Mutations in a nanobody designed against a Txe/YoeB family toxin

The target was a Txe/YoeB family addiction module toxin from Actinomycetota.

Target sequence: MPALTSIFFTHQAIADLEYWGKHNPDRLVKIGQLIDDAMKNPRKGIGLPKPLKYSLEGLWSRRITLEHRLVYSFDKTTLNIIQARHHYEDL

Starting nanobody, numbered sequentially along the chain: QVQLAESGGGLVQPGGSLRLSCSASGGSAVILEDGWYRQAPGKQRELVASIIMFFEGKTNYADSVKGRFTISRDNVEKRVYLEMNNLKPEDTAVYYCNAESFRGEYWGQGTQVTVSS

Predicted structure:
């Protein structure tokens, strides 16, 4: 699968990234690494990527920490960042 | 608001080296792209180098500085550097750091670099 070329951020994702930049810059760095890796291959790589099921079908997650997940979707060219804080069980 | 501050400018002889530094403080901490621009007397401001947060920190350089200048970024400390080697008189300019965030674009006040015998 060719690498993705664009990144889209939802309003929630932007708020989550700004939260981490303000409160824990190391986690912002980790999120950047997860995003870059997902751009290369959204289905495989670091952070234990897995597809989500049921009401969240079409979304994927990668682990930021035990408590926090990067939640995303993708198409042929674009990685869509949905959320970068909290667990997806709260969606 | 993000506030940018440059340092490291000065007078140097041709062939010399300088390291510019830009620090960011305040406001949102998420900087998506950092850049160094320069403006020589009587010329328009031009991009010298840029670095983005994503795509493994992809860089871009003006042709006139490729191989001589290196931009780098410290995301934890929110600092951006421009290593300038083999400086030439035509590199003489005011150098500005620039940052793009989700909330807008920010500029430093500029630091003078003078390359002269």
């Amino acid at each position: 699968m060719p690498a993705l070329t664009s990144i889209f951020f939802t309003h929630q994702a932007i708020a989550d990234l700004e939260y981490w930049g303000k409160h824990n810059p190391d986690r912002l760095v980790k999120i950047g690494q997860l995003i870059d890796d997902a751009m290369k291959n959204p289905r495989k790589g670091i952070g234990l990527p897995k597809p989500l099921k049921y009401s969240l079908e079409g979304l994927w997650s990668r682990r930021i920490t035990l408590e926090h997940r990067l939640v995303y979707s993708f198409d042929k060219t674009t990685l869509n960042i949905i959320q970068a804080r909290h667990h997806y069980e709260d969606l | 608001q993000v506030q940018l501050a440059e340092s490291g400018g000065g007078l140097v002889q041709p062939g010399g080296s300088l390291r510019l530094s830009c620090s960011a403080s305040g406001g949102s901490a998420v900087i998506l792209e950092d850049g160094w621009y320069r403006q020589a007397p009587g010329k328009q401001r031009e991009l010298v180098a840029s670095i983005i947060m994503f795509f493994e920190g992809k860089t871009n350089y003006a042709d006139s500085v490729k191989g001589r200048f290196t931009i780098s970024r410290d995301n934890v400390e929110k600092r951006v550097y421009l290593e300038m080697n083999n400086l030439k008189p035509e590199d003489t300019a005011v150098y500005y750091c620039n940052a793009e965030s989700f909330r807008g674009e920010y500029w430093g006040q500029g630091t003078q670099v003078t390359v002269s015998s």

All structures and binding changes described here were computational predictions, not experimental observations.

The first design carried F102N in CDR3, and predicted binding was greatly reduced. In the starting nanobody, F102 lay against target F9, I14 and L17, a hydrophobic patch where a strand meets a helix. With asparagine, no reliable binding pose emerged. A small polar amide was probably a poor substitute for a phenyl ring on this surface. The starting nanobody remained the working design.

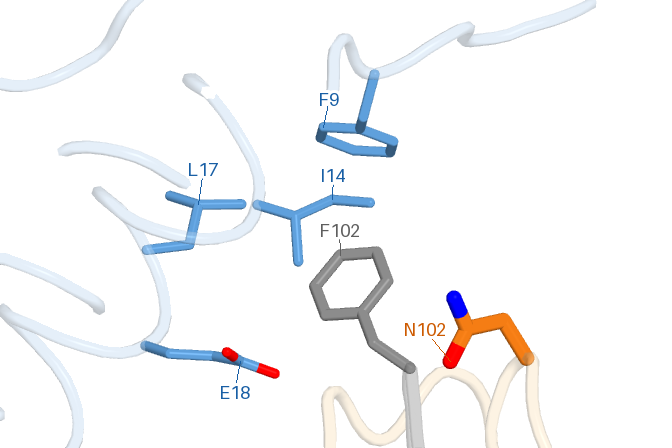
F102N near target F9, I14, L17 and E18, with the variant superposed on the earlier pose, the old side chain gray, the new one orange and target residues blue. Each close-up shows one of several predicted models, with close polar atoms joined by dashes; some don't hold up in repeat predictions, and the text doesn't count them.

F102P, at the same position, gave a large predicted loss. The ring that had covered target F9, I14 and L17 was gone, and the complex could not be modelled with confidence. Proline is largely nonpolar, but it is short and constrains the backbone, so it may have failed to reach the patch or distorted the loop.

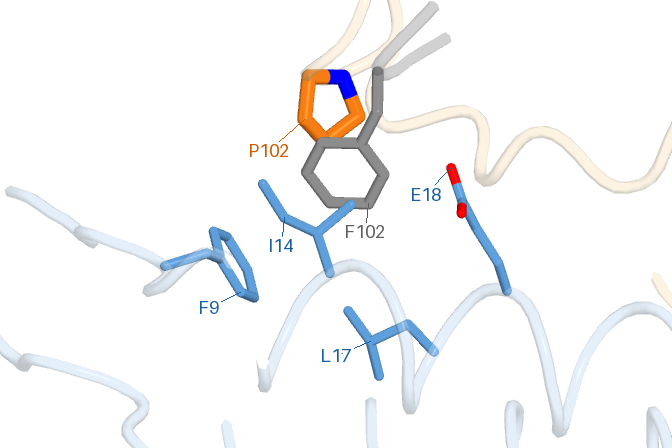
F102P with target F9, I14, L17 and E18.

V30N in CDR1, together with F55L in CDR2, made the modelled interaction much weaker. Binder V30 had rested on target L17, E18 and L28. Binder F55 had contacted target T5, I7 and M39, while its backbone formed a hydrogen bond with target D36. The variant had no dependable pose. Added polarity beside the target leucines and the loss of an aromatic ring were both plausible causes, and neither mutation was kept.

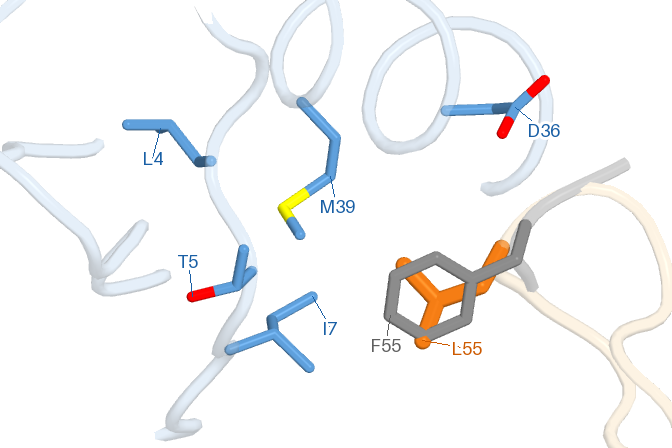
F55L with target L4, T5, I7, D36 and M39.

The combination of M53H in CDR2 and F102W was predicted to be strongly deleterious. Binder M53 had touched target L28, and F102 had occupied its hydrophobic patch, but the new placement was too uncertain to assign contacts. Histidine may have been too polar for a leucine neighbor, or tryptophan too bulky for the patch.

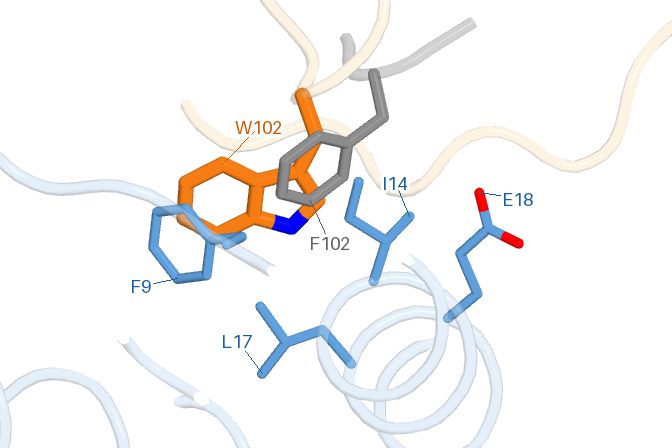
F102W with target F9, I14, L17 and E18.

S28L in CDR1 and E56F in CDR2 produced a large predicted gain. Binder S28 had only grazed target E18, and the leucine replacing it made no persistent contact. Binder E56 had lain against target K40 and formed a salt bridge with it. F56 gave up that charge pair but packed against both D36 and K40, preserving the backbone hydrogen bond to D36. Elsewhere, binder A29 gained contact with target E18, and framework K78 formed a hydrogen bond to the backbone of target G21. A ring covering the aliphatic parts of charged side chains may be worth more than an exposed salt bridge, although an indirect effect of S28L on CDR1 could not be excluded. This became the working design.

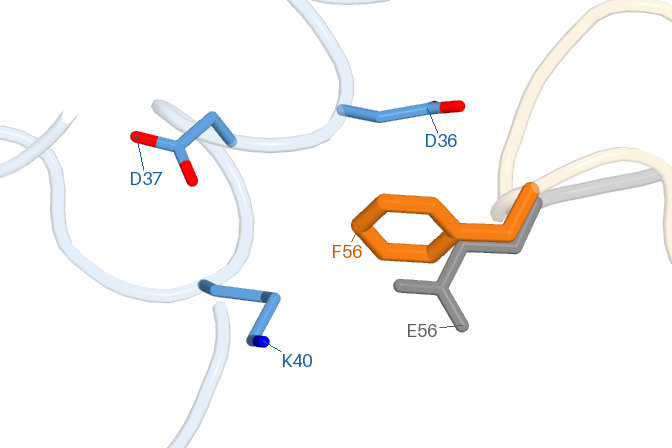
E56F with target D36, D37 and K40.

Adding A29Y in CDR1 and M53F improved predicted binding. Binder A29 had touched target E18 and G21, whereas Y29 lay over G21 and K22. Binder F53 retained the methionine's contact with target L28 and extended to G32, which the neighboring binder F54 now also reached. Glycines leave shallow openings on a helix surface, and flat rings plausibly suited those at G21 and G32. The contribution of each mutation was not resolved, and both were carried forward.

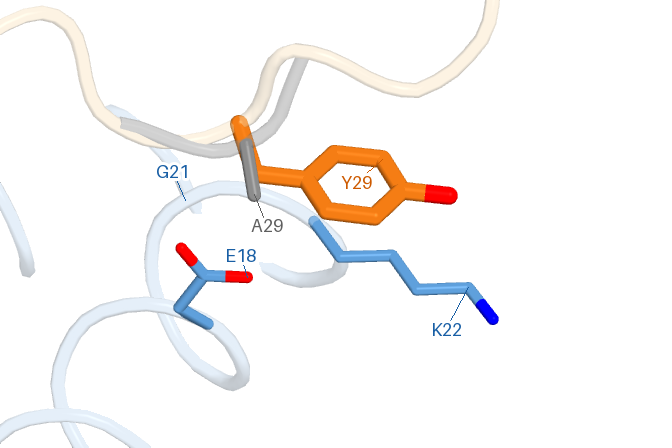
A29Y with target E18, G21 and K22.

With Y29V and F55L, the modelled interaction became much weaker. The binder's new valine still touched target G21 and K22, and also reached E18. Binder L55 kept the backbone hydrogen bond to target D36 but lost the packing that F55 had made on T5, I7 and M39. This suggested that leucine could not fill the space of the ring, consistent with the earlier design containing F55L, though it was accompanied by another mutation both times. The working design stayed as it was.

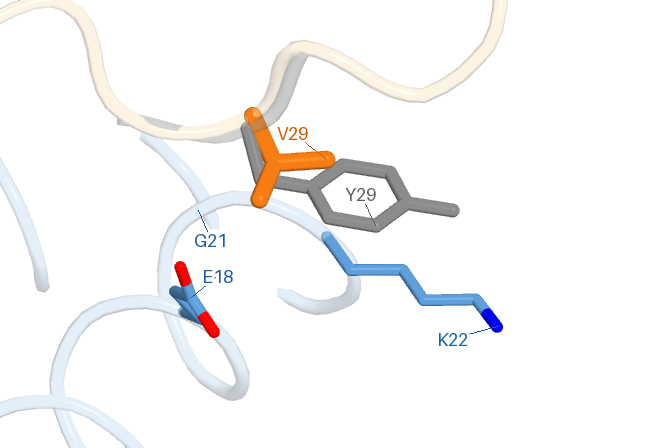
Y29V with target E18, G21 and K22.

Y29S paired with F56G resulted in a predicted loss. Binder S29 kept the tyrosine's contacts with target G21 and K22 and added E18, but had far less surface to offer. Binder G56 maintained the backbone hydrogen bond to target D36 without the phenylalanine's packing on that residue. Reduced burial at either position, or extra loop flexibility from glycine, could have been responsible. The pair was discarded.

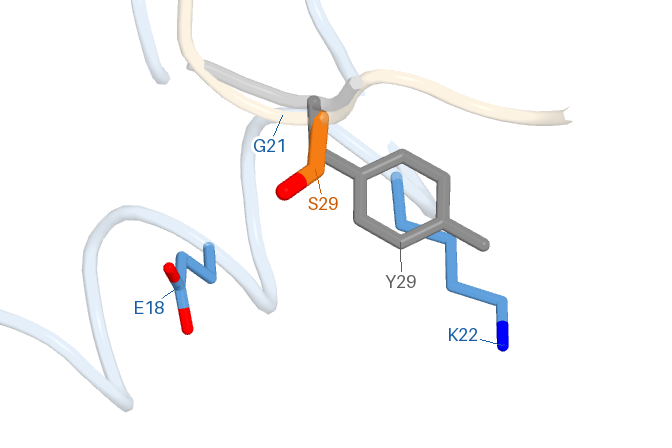
Y29S with target E18, G21 and K22.

Predicted binding fell sharply with Y29G and F55V. These mutations removed the binder rings that had covered target G21 and K22 on one helix and T5, I7 and M39 on the other side of the site. No trustworthy pose was obtained, so it was unclear what became of the hydrogen bond to target D36. The result fitted a need for bulk at one or both positions.

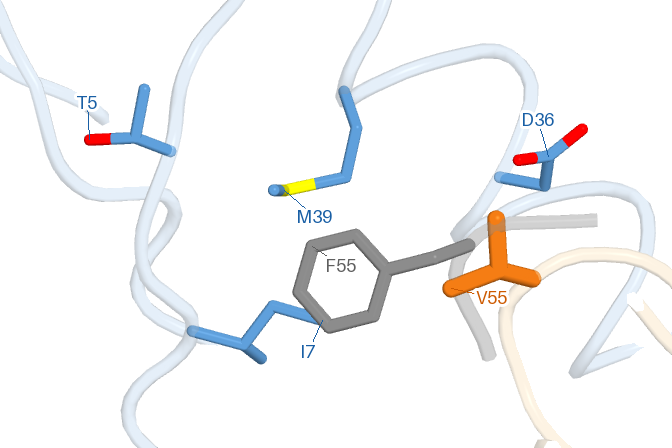
F55V with target T5, I7, D36 and M39.

A design bearing V30H and F102V showed a large predicted loss. The original binder residues had flanked target L17, with V30 also touching E18 and L28, and F102 touching F9 and I14. The variant could not be placed reliably. Histidine may have crowded the valine's site, while valine at 102, despite being hydrophobic, may have been too small to cover its patch.

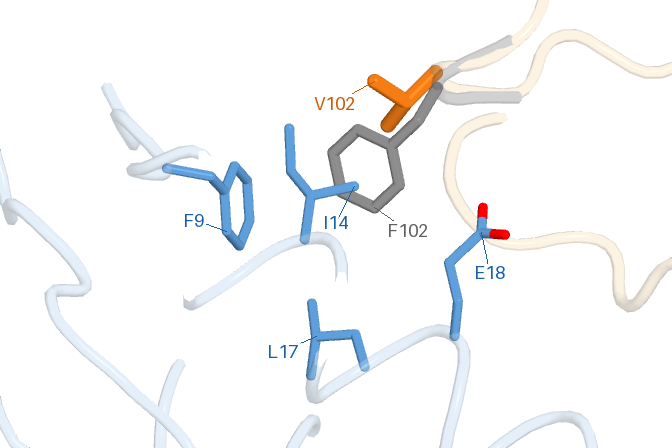
F102V, superposed on the earlier pose, with target F9, I14, L17 and E18.

I52M in CDR2 was predicted to be beneficial. Neither the isoleucine nor the methionine made lasting contact with the target, and the only new interaction was between binder Y29 and target E18. The contacts did not clearly explain the result. An unbranched side chain may have let the adjoining aromatic residues of CDR2 settle differently. The mutation joined the working design.

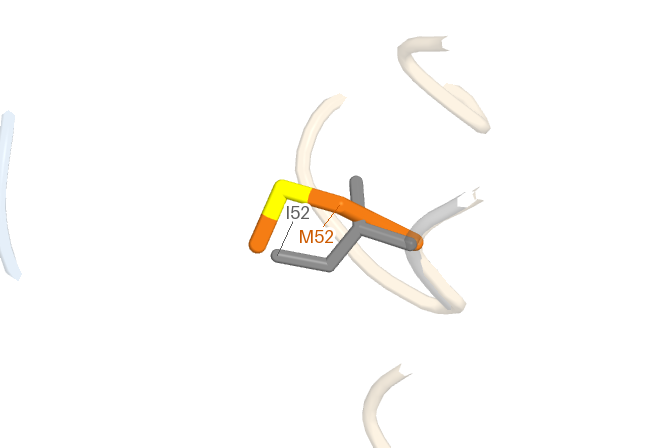
I52M, with no target residue close enough to be shown.

V30T and F102Y together greatly reduced predicted binding. Both new residues kept their predecessors' packing partners, and binder T30 even added a hydrogen bond to target E18. However, binder Y29 lost contact with E18, and the salt bridge between binder R103 and E18 disappeared. Each mutation brought a hydroxyl group to a mostly hydrophobic surface, so the cost of burying polar atoms was a reasonable explanation, although it could not be assigned to either one. Neither was retained.

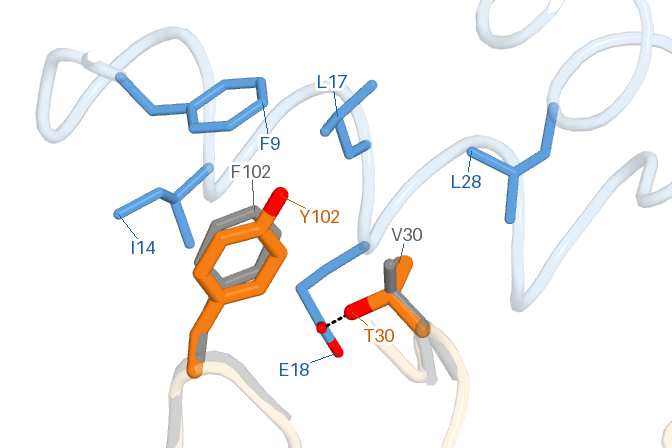
F102Y and V30T with target F9, I14, L17, E18 and L28.

The pair F53I and R103G, in CDR2 and CDR3 respectively, was predicted to be highly deleterious. Binder F53 had covered target L28 and G32, whereas I53 only brushed D36. Binder G103 lost the arginine's salt bridge to target E18 and made no stable contact. Binder Y29 also came away from target E18, and binder F55 from target I7. A branched side chain may have fitted poorly against the helix, or glycine may have loosened CDR3 next to F102.

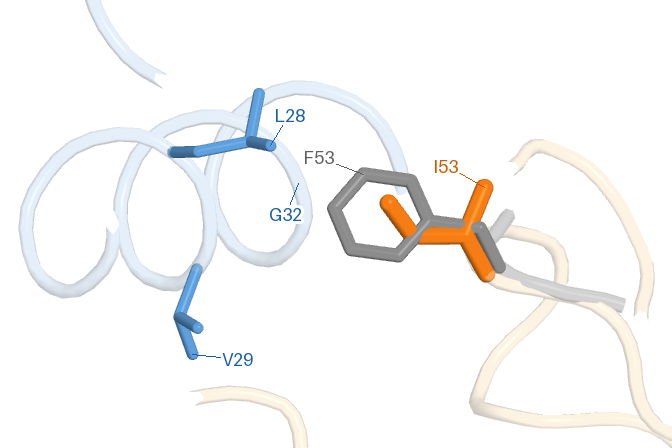
F53I with target L28, V29 and G32.

Y29W left predicted binding essentially unchanged. Tryptophan contacted target E18, G21 and K22, just as tyrosine had. This part of the helix apparently accepted either ring and did not require the tyrosine hydroxyl. The working design kept Y29.

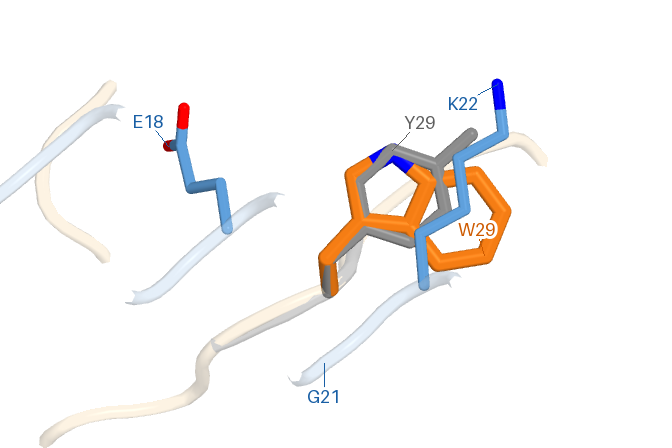
Y29W with target E18, G21 and K22.

R103L was predicted to be about neutral. The salt bridge to target E18 gave way to a marginal leucine contact, binder Y29 no longer touched E18, and binder K78 lost its hydrogen bond to target G21. These interactions therefore seemed dispensable, and the broken salt bridge alone was unlikely to explain the earlier predicted losses in which it had disappeared. R103 was kept.

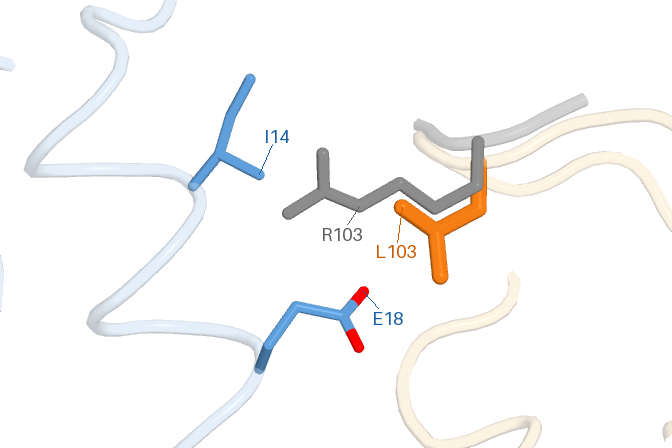
R103L with target I14 and E18.

F54Q in CDR2 made the modelled interaction far weaker. Binder F54 had nestled among target I7, F9, G32 and I35, between the strand and a helix, while Q54 barely reached D36. Binder Y29, V30 and F53 also lost their contacts with target E18, L28 and G32, respectively. Such widespread change from a single mutation suggested that F54 anchored the pose in a hydrophobic groove unsuited to a polar amide. The mutation was not adopted.

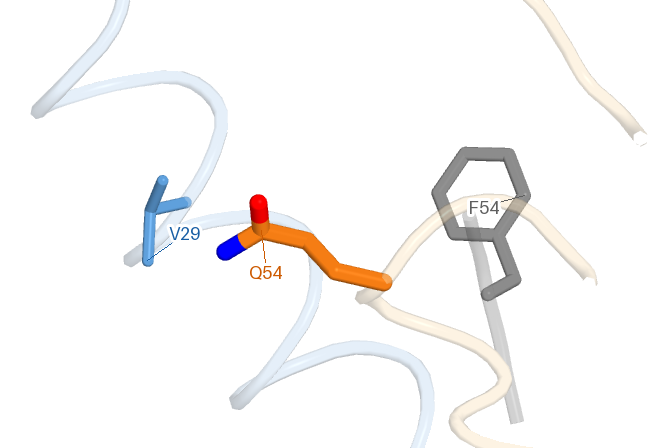
F54Q with target V29, the earlier binder superposed on the new pose.

The best design overall carried S28L, A29Y, I52M, M53F and E56F. Its predicted binding was greatly improved over the start, and its interface, which included framework V76 against target P25, was modelled with confidence.

Final sequence: QVQLAESGGGLVQPGGSLRLSCSASGGLYVILEDGWYRQAPGKQRELVASIMFFFFGKTNYADSVKGRFTISRDNVEKRVYLEMNNLKPEDTAVYYCNAESFRGEYWGQGTQVTVSS

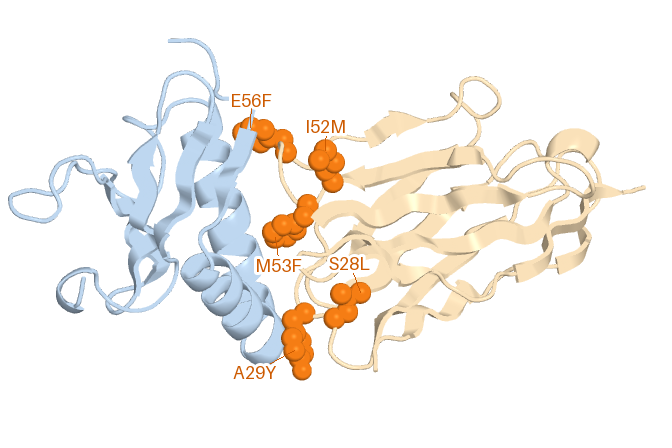
The final complex, with the target pale blue, the binder pale orange and side chains differing from the start shown as orange spheres.

For this target, the predictions favored broad hydrophobic and aromatic coverage. The clearest requirements were binder F54, against target I7, F9, G32 and I35, and binder F102, against target F9, I14 and L17. Evidence from paired mutations also supported a small nonpolar valine at binder position 30 and phenylalanines at 53, 55 and 56, facing target L28 and G32, I7 and M39, and D36 and K40, respectively. Tyrosine or tryptophan suited binder position 29 over target G21 and K22, and methionine was preferred to isoleucine at 52 despite making no direct contact. Salt bridges to target E18 and K40 appeared optional. The changes to avoid were shrinking the aromatic side chains, replacing F102 even with another aromatic residue, and introducing polar groups at binder positions 30, 54 or 102.